Engineer: The binder covers a surface of a bacterial ToxN/AbiQ family toxin, from a type III toxin-antitoxin system, where a loop phenylalanine lies near a basic patch surrounding a tryptophan.

The target sequence is METKRWNCKEGEERIAPLYLKEEVSMISTEDYALYTIDINYLRYLYSIDKEVYYNPSYKTRIKPFVGIITGIQNNEYFIPLTSAKPKHKKWRNVSSSHFLVYETIRKNIDHIIVNDDIYKKGSKEEEIIHVLSVLDIKKMIPLVQNCYEKIDIENINDKKFQSLLKKELDFCKKHKKKILKKVENFYTTQVKNNTVKFASCNFALLEKAMEDYKKEKE

The starting 65-residue minibinder is PPMQAPPGTPEFREQALEAARNAEDDNEIYSIAWYLEDVGQLDLAAEVLRMADAAERERKRRKRQ

Structure prediction before any mutation:
Amino acid sequence: METKRWNCKEGEERIAPLYLKEEVSMISTEDYALYTIDINYLRYLYSIDKEVYYNPSYKTRIKPFVGIITGIQNNEYFIPLTSAKPKHKKWRNVSSSHFLVYETIRKNIDHIIVNDDIYKKGSKEEEIIHVLSVLDIKKMIPLVQNCYEKIDIENINDKKFQSLLKKELDFCKKHKKKILKKVENFYTTQVKNNTVKFASCNFALLEKAMEDYKKEKE
Amino acid sequence: PPMQAPPGTPEFREQALEAARNAEDDNEIYSIAWYLEDVGQLDLAAEVLRMADAAERERKRRKRQ
Repeated sequence: METKRWNCKEGEERIAPLYLKEEVSMISTEDYALYTIDINYLRYLYSIDKEVYYNPSYKTRIKPFVGIITGIQNNEYFIPLTSAKPKHKKWRNVSSSHFLVYETIRKNIDHIIVNDDIYKKGSKEEEIIHVLSVLDIKKMIPLVQNCYEKIDIENINDKKFQSLLKKELDFCKKHKKKILKKVENFYTTQVKNNTVKFASCNFALLEKAMEDYKKEKE
Repeated sequence: PPMQAPPGTPEFREQALEAARNAEDDNEIYSIAWYLEDVGQLDLAAEVLRMADAAERERKRRKRQ
């Protein structure tokens, strides 16, 4: 493959970098996958915005979150999946800032009820919602190339964890259009109104931090 | 825009209460309360939980009409 370069003077022959076209389109055309984020990048973003999900109290390396990646305008964003907790029984399934990630089951037919798991009533009397996690839009962060790693779900040895991730990914794929719309609306509302909601990451601030991180790594 | 103040400051308390007052529904108020628990602001979380409970009761009252 021939490399093109930019010539700024004399003859006006310009060579555009080939990588720009492939990088710009890669994430926006793929179906969802699950990712983890480089701990050094998380620590860096947390140093800028304390609402970034990162726990500085641990002495060892931490991979705090699994999540999806989606494109927003000219950036890629990681949106974390966080554990379901009893409080989520009272939450709507969808809001401006979250999705409950769940499966619909038939009680005592498809699934045996587990006491510590989170269940809600379904739309039909015989169906219940098994809440698996929360897709937390307030906590999404912008990404730098090479700061994330795709999870190879099929090679996970822990069958319970593997099953959980498969169900979460299936949910995200099934609701991809709605997720994208909610994410874009939340982002544009914050950025265009210059208003950061309480307990939300500051996207404009983190995007500047991301650009600074790129320069340091270059 | 002003950044979110550190937990435990008077500014943080006002920001949390303002967010709860301006929340779209009881679900958002509950979300704020549980965030306050996560950051160790237990008395403030209890205040916001009472706001969420009141909003939930009002929503259910309107629904019965």

How do they meet?

Analyst: Every structure and outcome here is computed, not measured. Binder F12, Q15, A16 and A19 in helix 1 join I32, Y35 and L36 in helix 2 around target F198. Binder Q4 and Y35 hydrogen-bond to target E51, while acidic side chains pair with target K87, K90, R92 and K197. Each step modifies the best design so far, the reference, and is judged against it.

Engineer: Is A16I + Y30A likely to make the binder stickier?

Analyst: No, likely far less sticky. In the reference, A16 rests against target F198 and Y30 against target K90. The variant has no reliable placement. Isoleucine may crowd F198, but the two replacements cannot be judged separately.

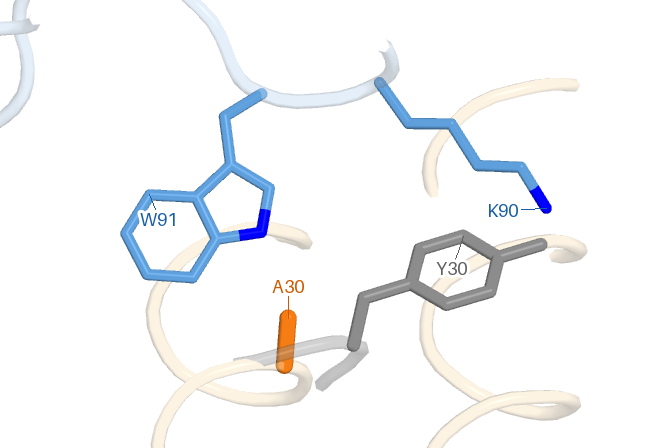
Y30A near target K90 and W91, with the old side chain gray, the new one orange and target residues blue. These views use one predicted model apiece and draw its polar contacts as dashes; the text counts only contacts that most of the models share.

Engineer: Does D25H + N27D make a better or a worse binder?

Analyst: A better one, by prediction, and it becomes the reference. Loop position 25 gives up its salt bridge to target R92, though histidine still touches it. In helix 2, D27 keeps the contact with target W91 and gains both a salt bridge to R92 and a hydrogen bond to its backbone. Binder W34 loses contact with W91. The negative charge may simply be better placed at 27.

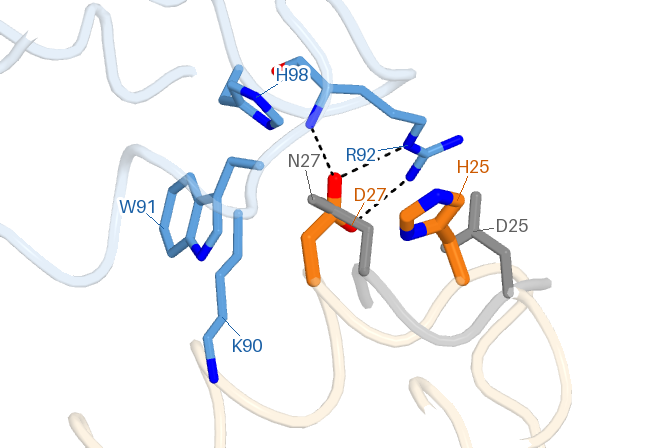
N27D and D25H with target K90, W91, R92 and H98.

Engineer: Would you expect S31H + W34Y to help engagement?

Analyst: No, it should hinder it. H31 adds target H98 to its W91 contact, but Y34 reaches only K87, where tryptophan spans target K85, K87 and H88. Binder D27 loses W91 and the R92 backbone bond, and Y30 loses K90, suggesting that helix 2 sits less snugly.

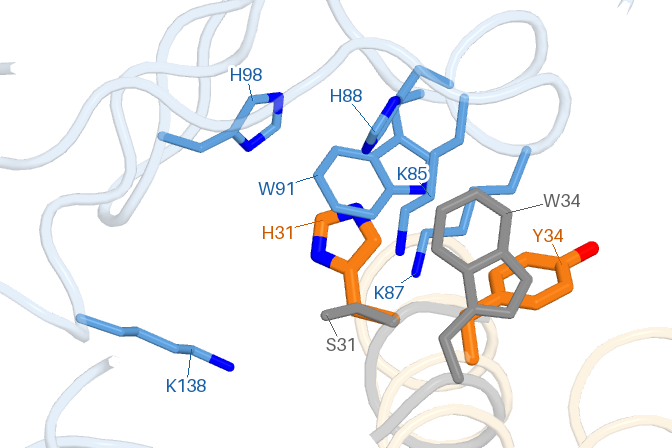
W34Y and S31H with target K85, K87, H88, W91 and H98.

Engineer: Does L49D + E56Y weaken binding?

Analyst: Yes, predicted binding falls sharply. Both sit in helix 3. Tyrosine forfeits E56's salt bridge to target K90, while position 49 has no lasting target contact either way, so aspartate there might disturb the binder's fold. Binder M3 also loses target L205, and W34 trades K87 for W91.

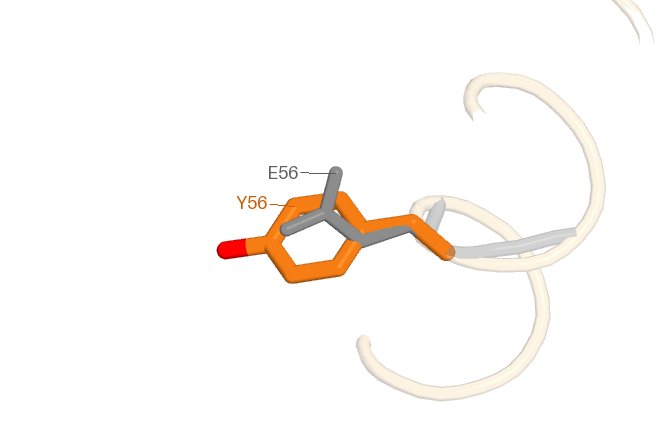
E56Y, with the old binder laid onto the new pose and no target residue near enough to draw.

Engineer: Rate P1Y + Q4W as positive, negative or null for affinity.

Analyst: Strongly negative, most likely. In the reference's N-terminal loop, P1 lies against target N194 and V196, while Q4 touches F198 and hydrogen-bonds to E51 and the A199 backbone. No dependable complex emerges with the aromatics, which may be too bulky here.

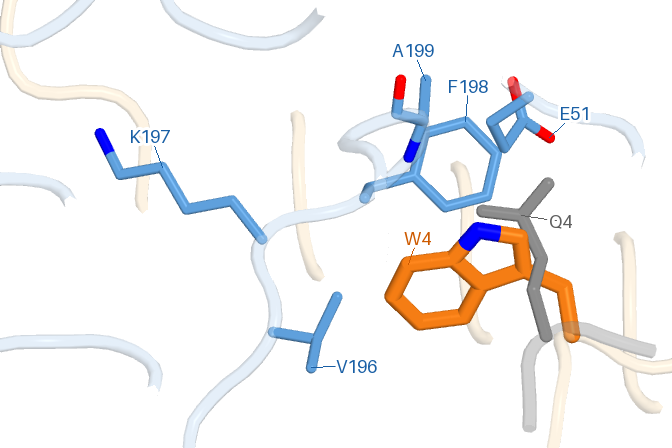
Q4W beside target E51, F198 and A199.

Engineer: Is A16V + D27Y likely to make it stickier?

Analyst: No, likely much less sticky. The variant finds no convincing position, so its contacts are unknown. Tyrosine removes the charge that pairs D27 with target R92, and valine adds a branch beside target F198. Either could be responsible.

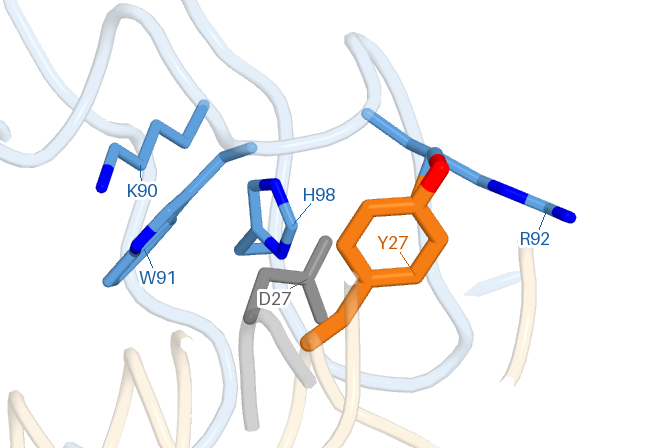
D27Y with target K90, W91, R92 and H98.

Engineer: Is the binder better or worse with Q4K + D27S?

Analyst: Far worse, as modelled. K4 forms a salt bridge with target E51 but lacks glutamine's F198 contact and A199 backbone bond. S27 keeps target W91 and loses every link to R92. One new charge pair apparently cannot cover those losses.

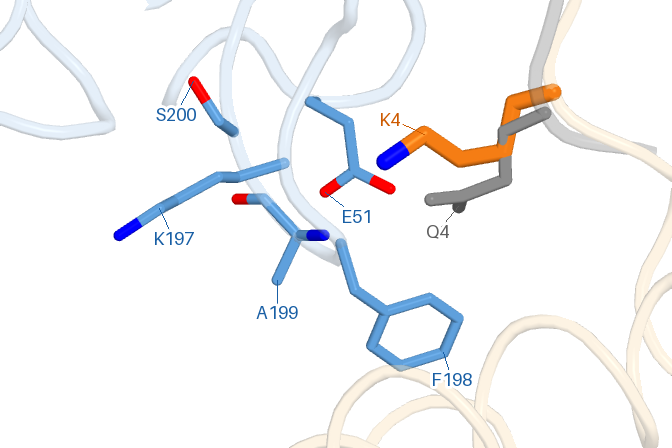
Q4K near target E51, F198 and A199.

Engineer: Should S31N + E56D help the binder engage?

Analyst: No, it should hinder engagement greatly. N31 touches target W91 as serine does, but D56 loses the salt bridge to target K90. Aspartate has glutamate's charge and one less carbon, so reach may matter.

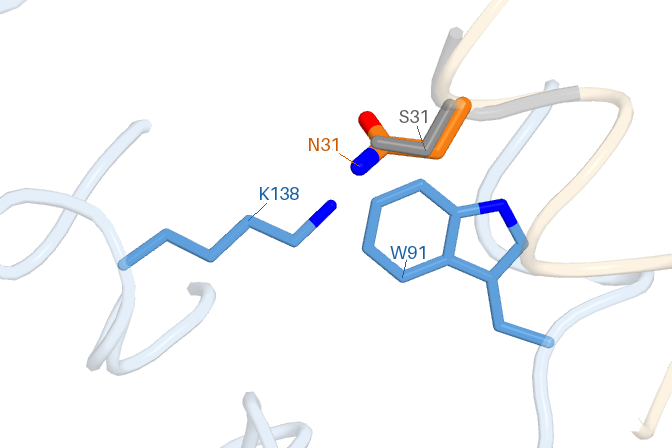
S31N with target W91 and K138.

Engineer: Does Q4V + L36V weaken binding?

Analyst: Yes, a large loss is expected. Both valines still touch target F198, but V4 has no polar side chain to bond with target E51 or the A199 backbone. The smaller V36 might also enclose the ring less fully.

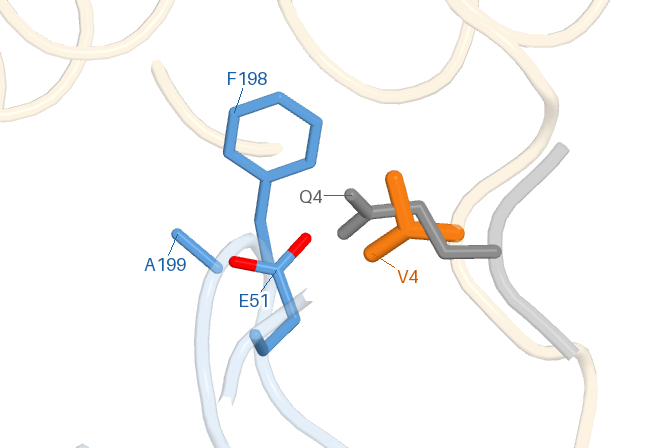
Q4V beside target E51, F198 and A199.

Engineer: How does M3W + D27K rate for affinity?

Analyst: Very negative, by prediction. In the reference, loop residue M3 lies against target L205 and D27 pairs with target R92. The variant cannot be placed with confidence. Lysine may repel R92, and tryptophan may fit poorly where the flexible methionine sits.

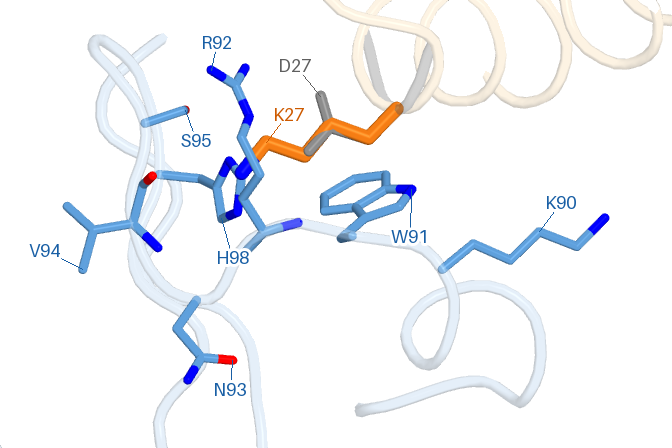
D27K laid onto the earlier design's pose, near target K90, W91 and R92.

Engineer: Would Q15L + W34S make the binder stickier?

Analyst: No, likely far less sticky. L15 stays against target F198. S34 touches and hydrogen-bonds to target K87, but gives up K85 and H88. Binder Q4 also loses both hydrogen bonds, so the cost may extend beyond the replaced positions.

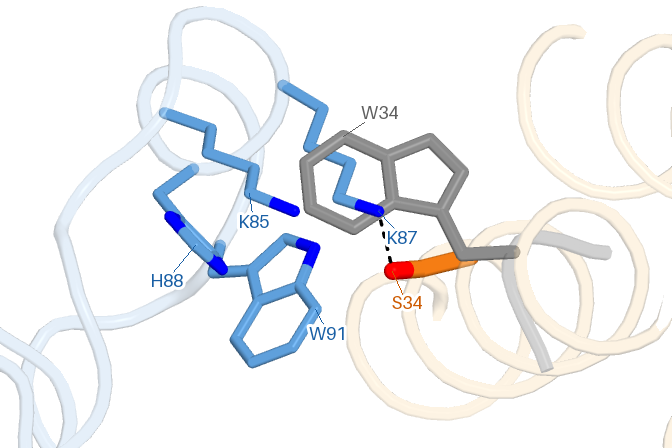
W34S with target K85, K87, H88 and W91.

Engineer: Does A16S + L36I give a better or a worse binder?

Analyst: A worse one is predicted. Both positions touch target F198 before and after, so the contacts do not explain the drop.

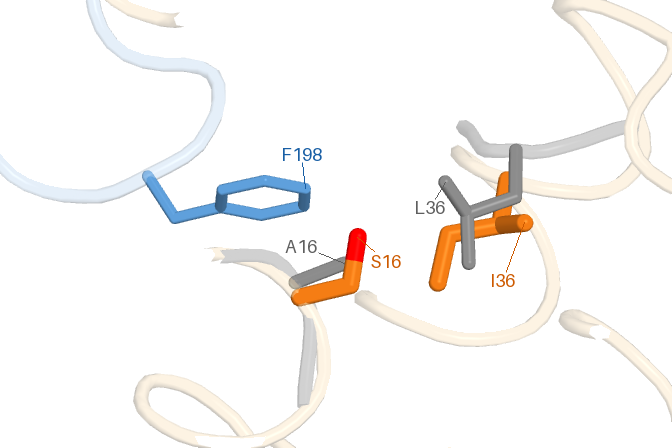
A16S and L36I around target F198.

Engineer: Would you expect D27I + Y35R to aid engagement?

Analyst: No, it should hinder it severely, and no trustworthy docking arrangement emerges. Isoleucine cannot form D27's salt bridge to target R92. Arginine replaces a ring that lies against target E51, F198 and A199 and hydrogen-bonds to E51. Both patches may suffer at once.

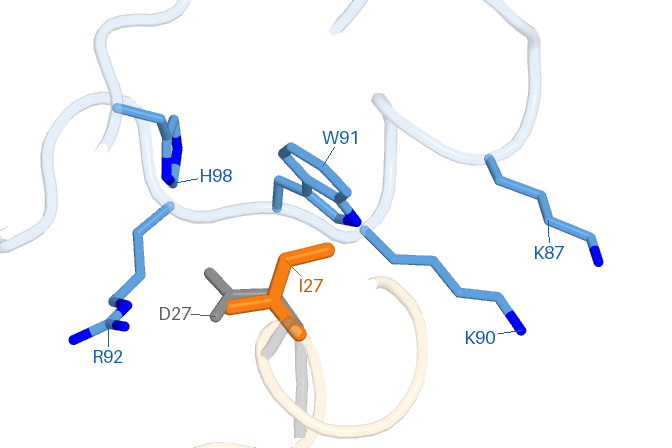
D27I laid onto the earlier design's pose, near target K90, W91 and R92.

Engineer: Does A16I + A19I weaken binding?

Analyst: Yes, modelled binding is much weaker. Both isoleucines still meet target F198, but the binder shifts. Its D26 gains a salt bridge to target R92 and D27 reaches target S95 and the S96 backbone, while M3 leaves target L205 and Q4 loses both hydrogen bonds. Extra bulk on helix 1 plausibly forces the move.

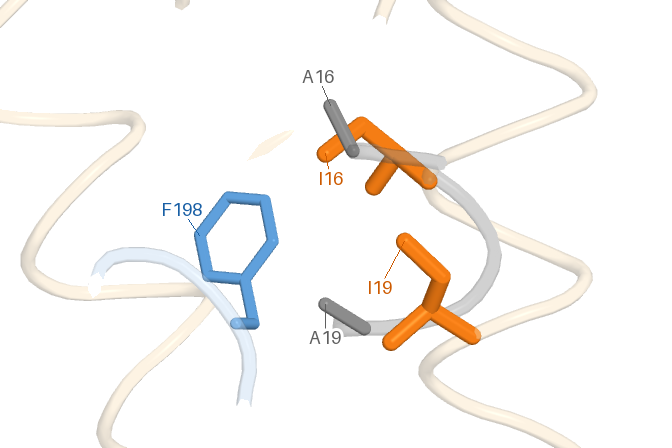
A16I and A19I beside target F198.

Engineer: Rate A19G + Y30D for affinity.

Analyst: Positive, by prediction, and both replacements enter the reference. G19 gives up alanine's steady contact with target F198. D30 keeps the contact with target K90 and adds a hydrogen bond to W91. A carboxylate plausibly suits this basic patch and can accept a bond from tryptophan's NH, though neither replacement is tested alone.

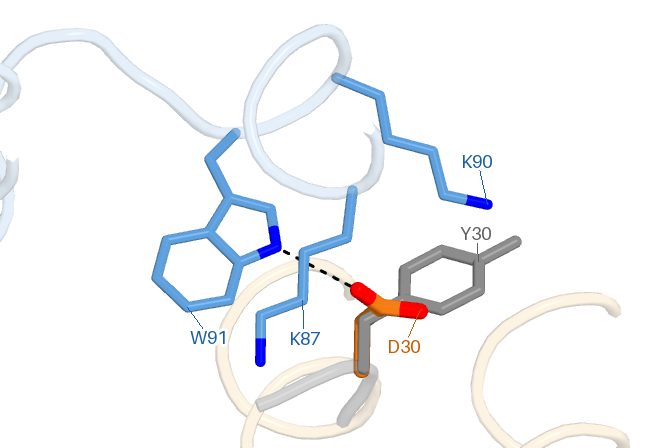
Y30D with target K87, K90 and W91.

Engineer: Is E28R + E56R likely to make it stickier?

Analyst: No, likely much less sticky. E28 in helix 2 pairs with target R92 and K197, whereas R28 only hydrogen-bonds to the F198 backbone. R56 puts a positive charge against target K90 in place of a salt bridge, and binder D27 loses its bridge to R92. Charge repulsion is a reasonable explanation.

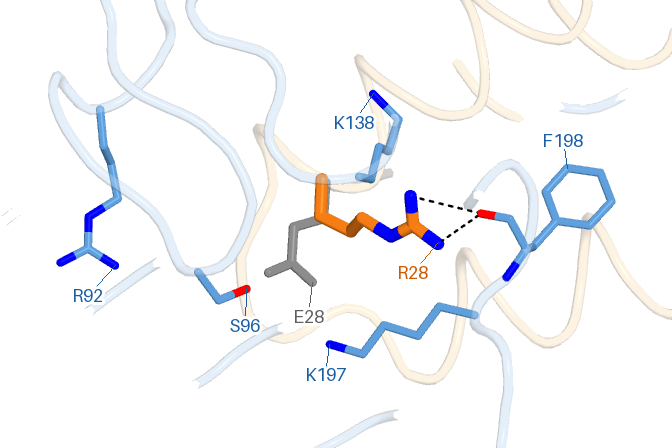
E28R near target R92, K197 and F198.

Engineer: Is the binder better or worse with Q4Y + L36I?

Analyst: Far worse, as computed. Y4 only grazes target E51, losing glutamine's hydrogen bonds and F198 contact, while I36 stays against F198. The lost contacts are at position 4, but isoleucine may contribute.

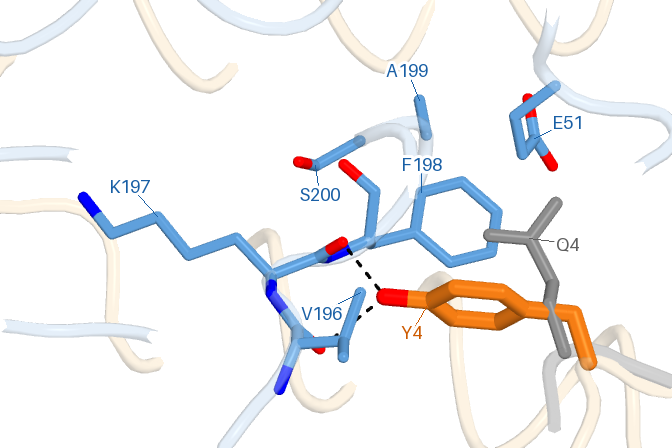
Q4Y with target E51, F198 and A199.

Engineer: Which design is best overall?

Analyst: The one carrying A19G + D25H + N27D + Y30D. It is predicted to bind far better than the start, with a confidently modelled interface.

Its sequence is PPMQAPPGTPEFREQALEGARNAEHDDEIDSIAWYLEDVGQLDLAAEVLRMADAAERERKRRKRQ

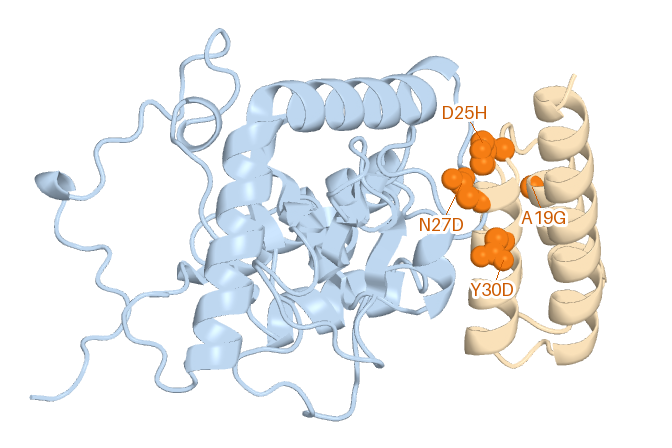
The final complex, with the target pale blue, the binder pale orange and side chains that differ from the start as orange spheres.

Engineer: What does this target want from a binder?

Analyst: The predictions favor a close-fitting, largely nonpolar pocket for target F198, built from binder F12, Q15, A16, I32, Y35 and L36, with small residues at 16 and 19. Beside it, they favor Q4 and Y35 as hydrogen-bond partners for target E51, with the glutamine also reaching the A199 backbone.

Across the basic patch they favor acids: binder D27 for target R92, E28 for R92 and K197, D30 beside K90 and W91, and the longer E56 for K90. Binder S31 and W34 supply a small side chain at target W91 and a broad ring at K87.

The replacements all come in pairs, so individual preferences remain inferences. The designs that fare worse suggest avoiding bulk at 16 and 19, positive charge facing the basic patch, an acid in place of the leucine at 49, and loss of the glutamine at 4.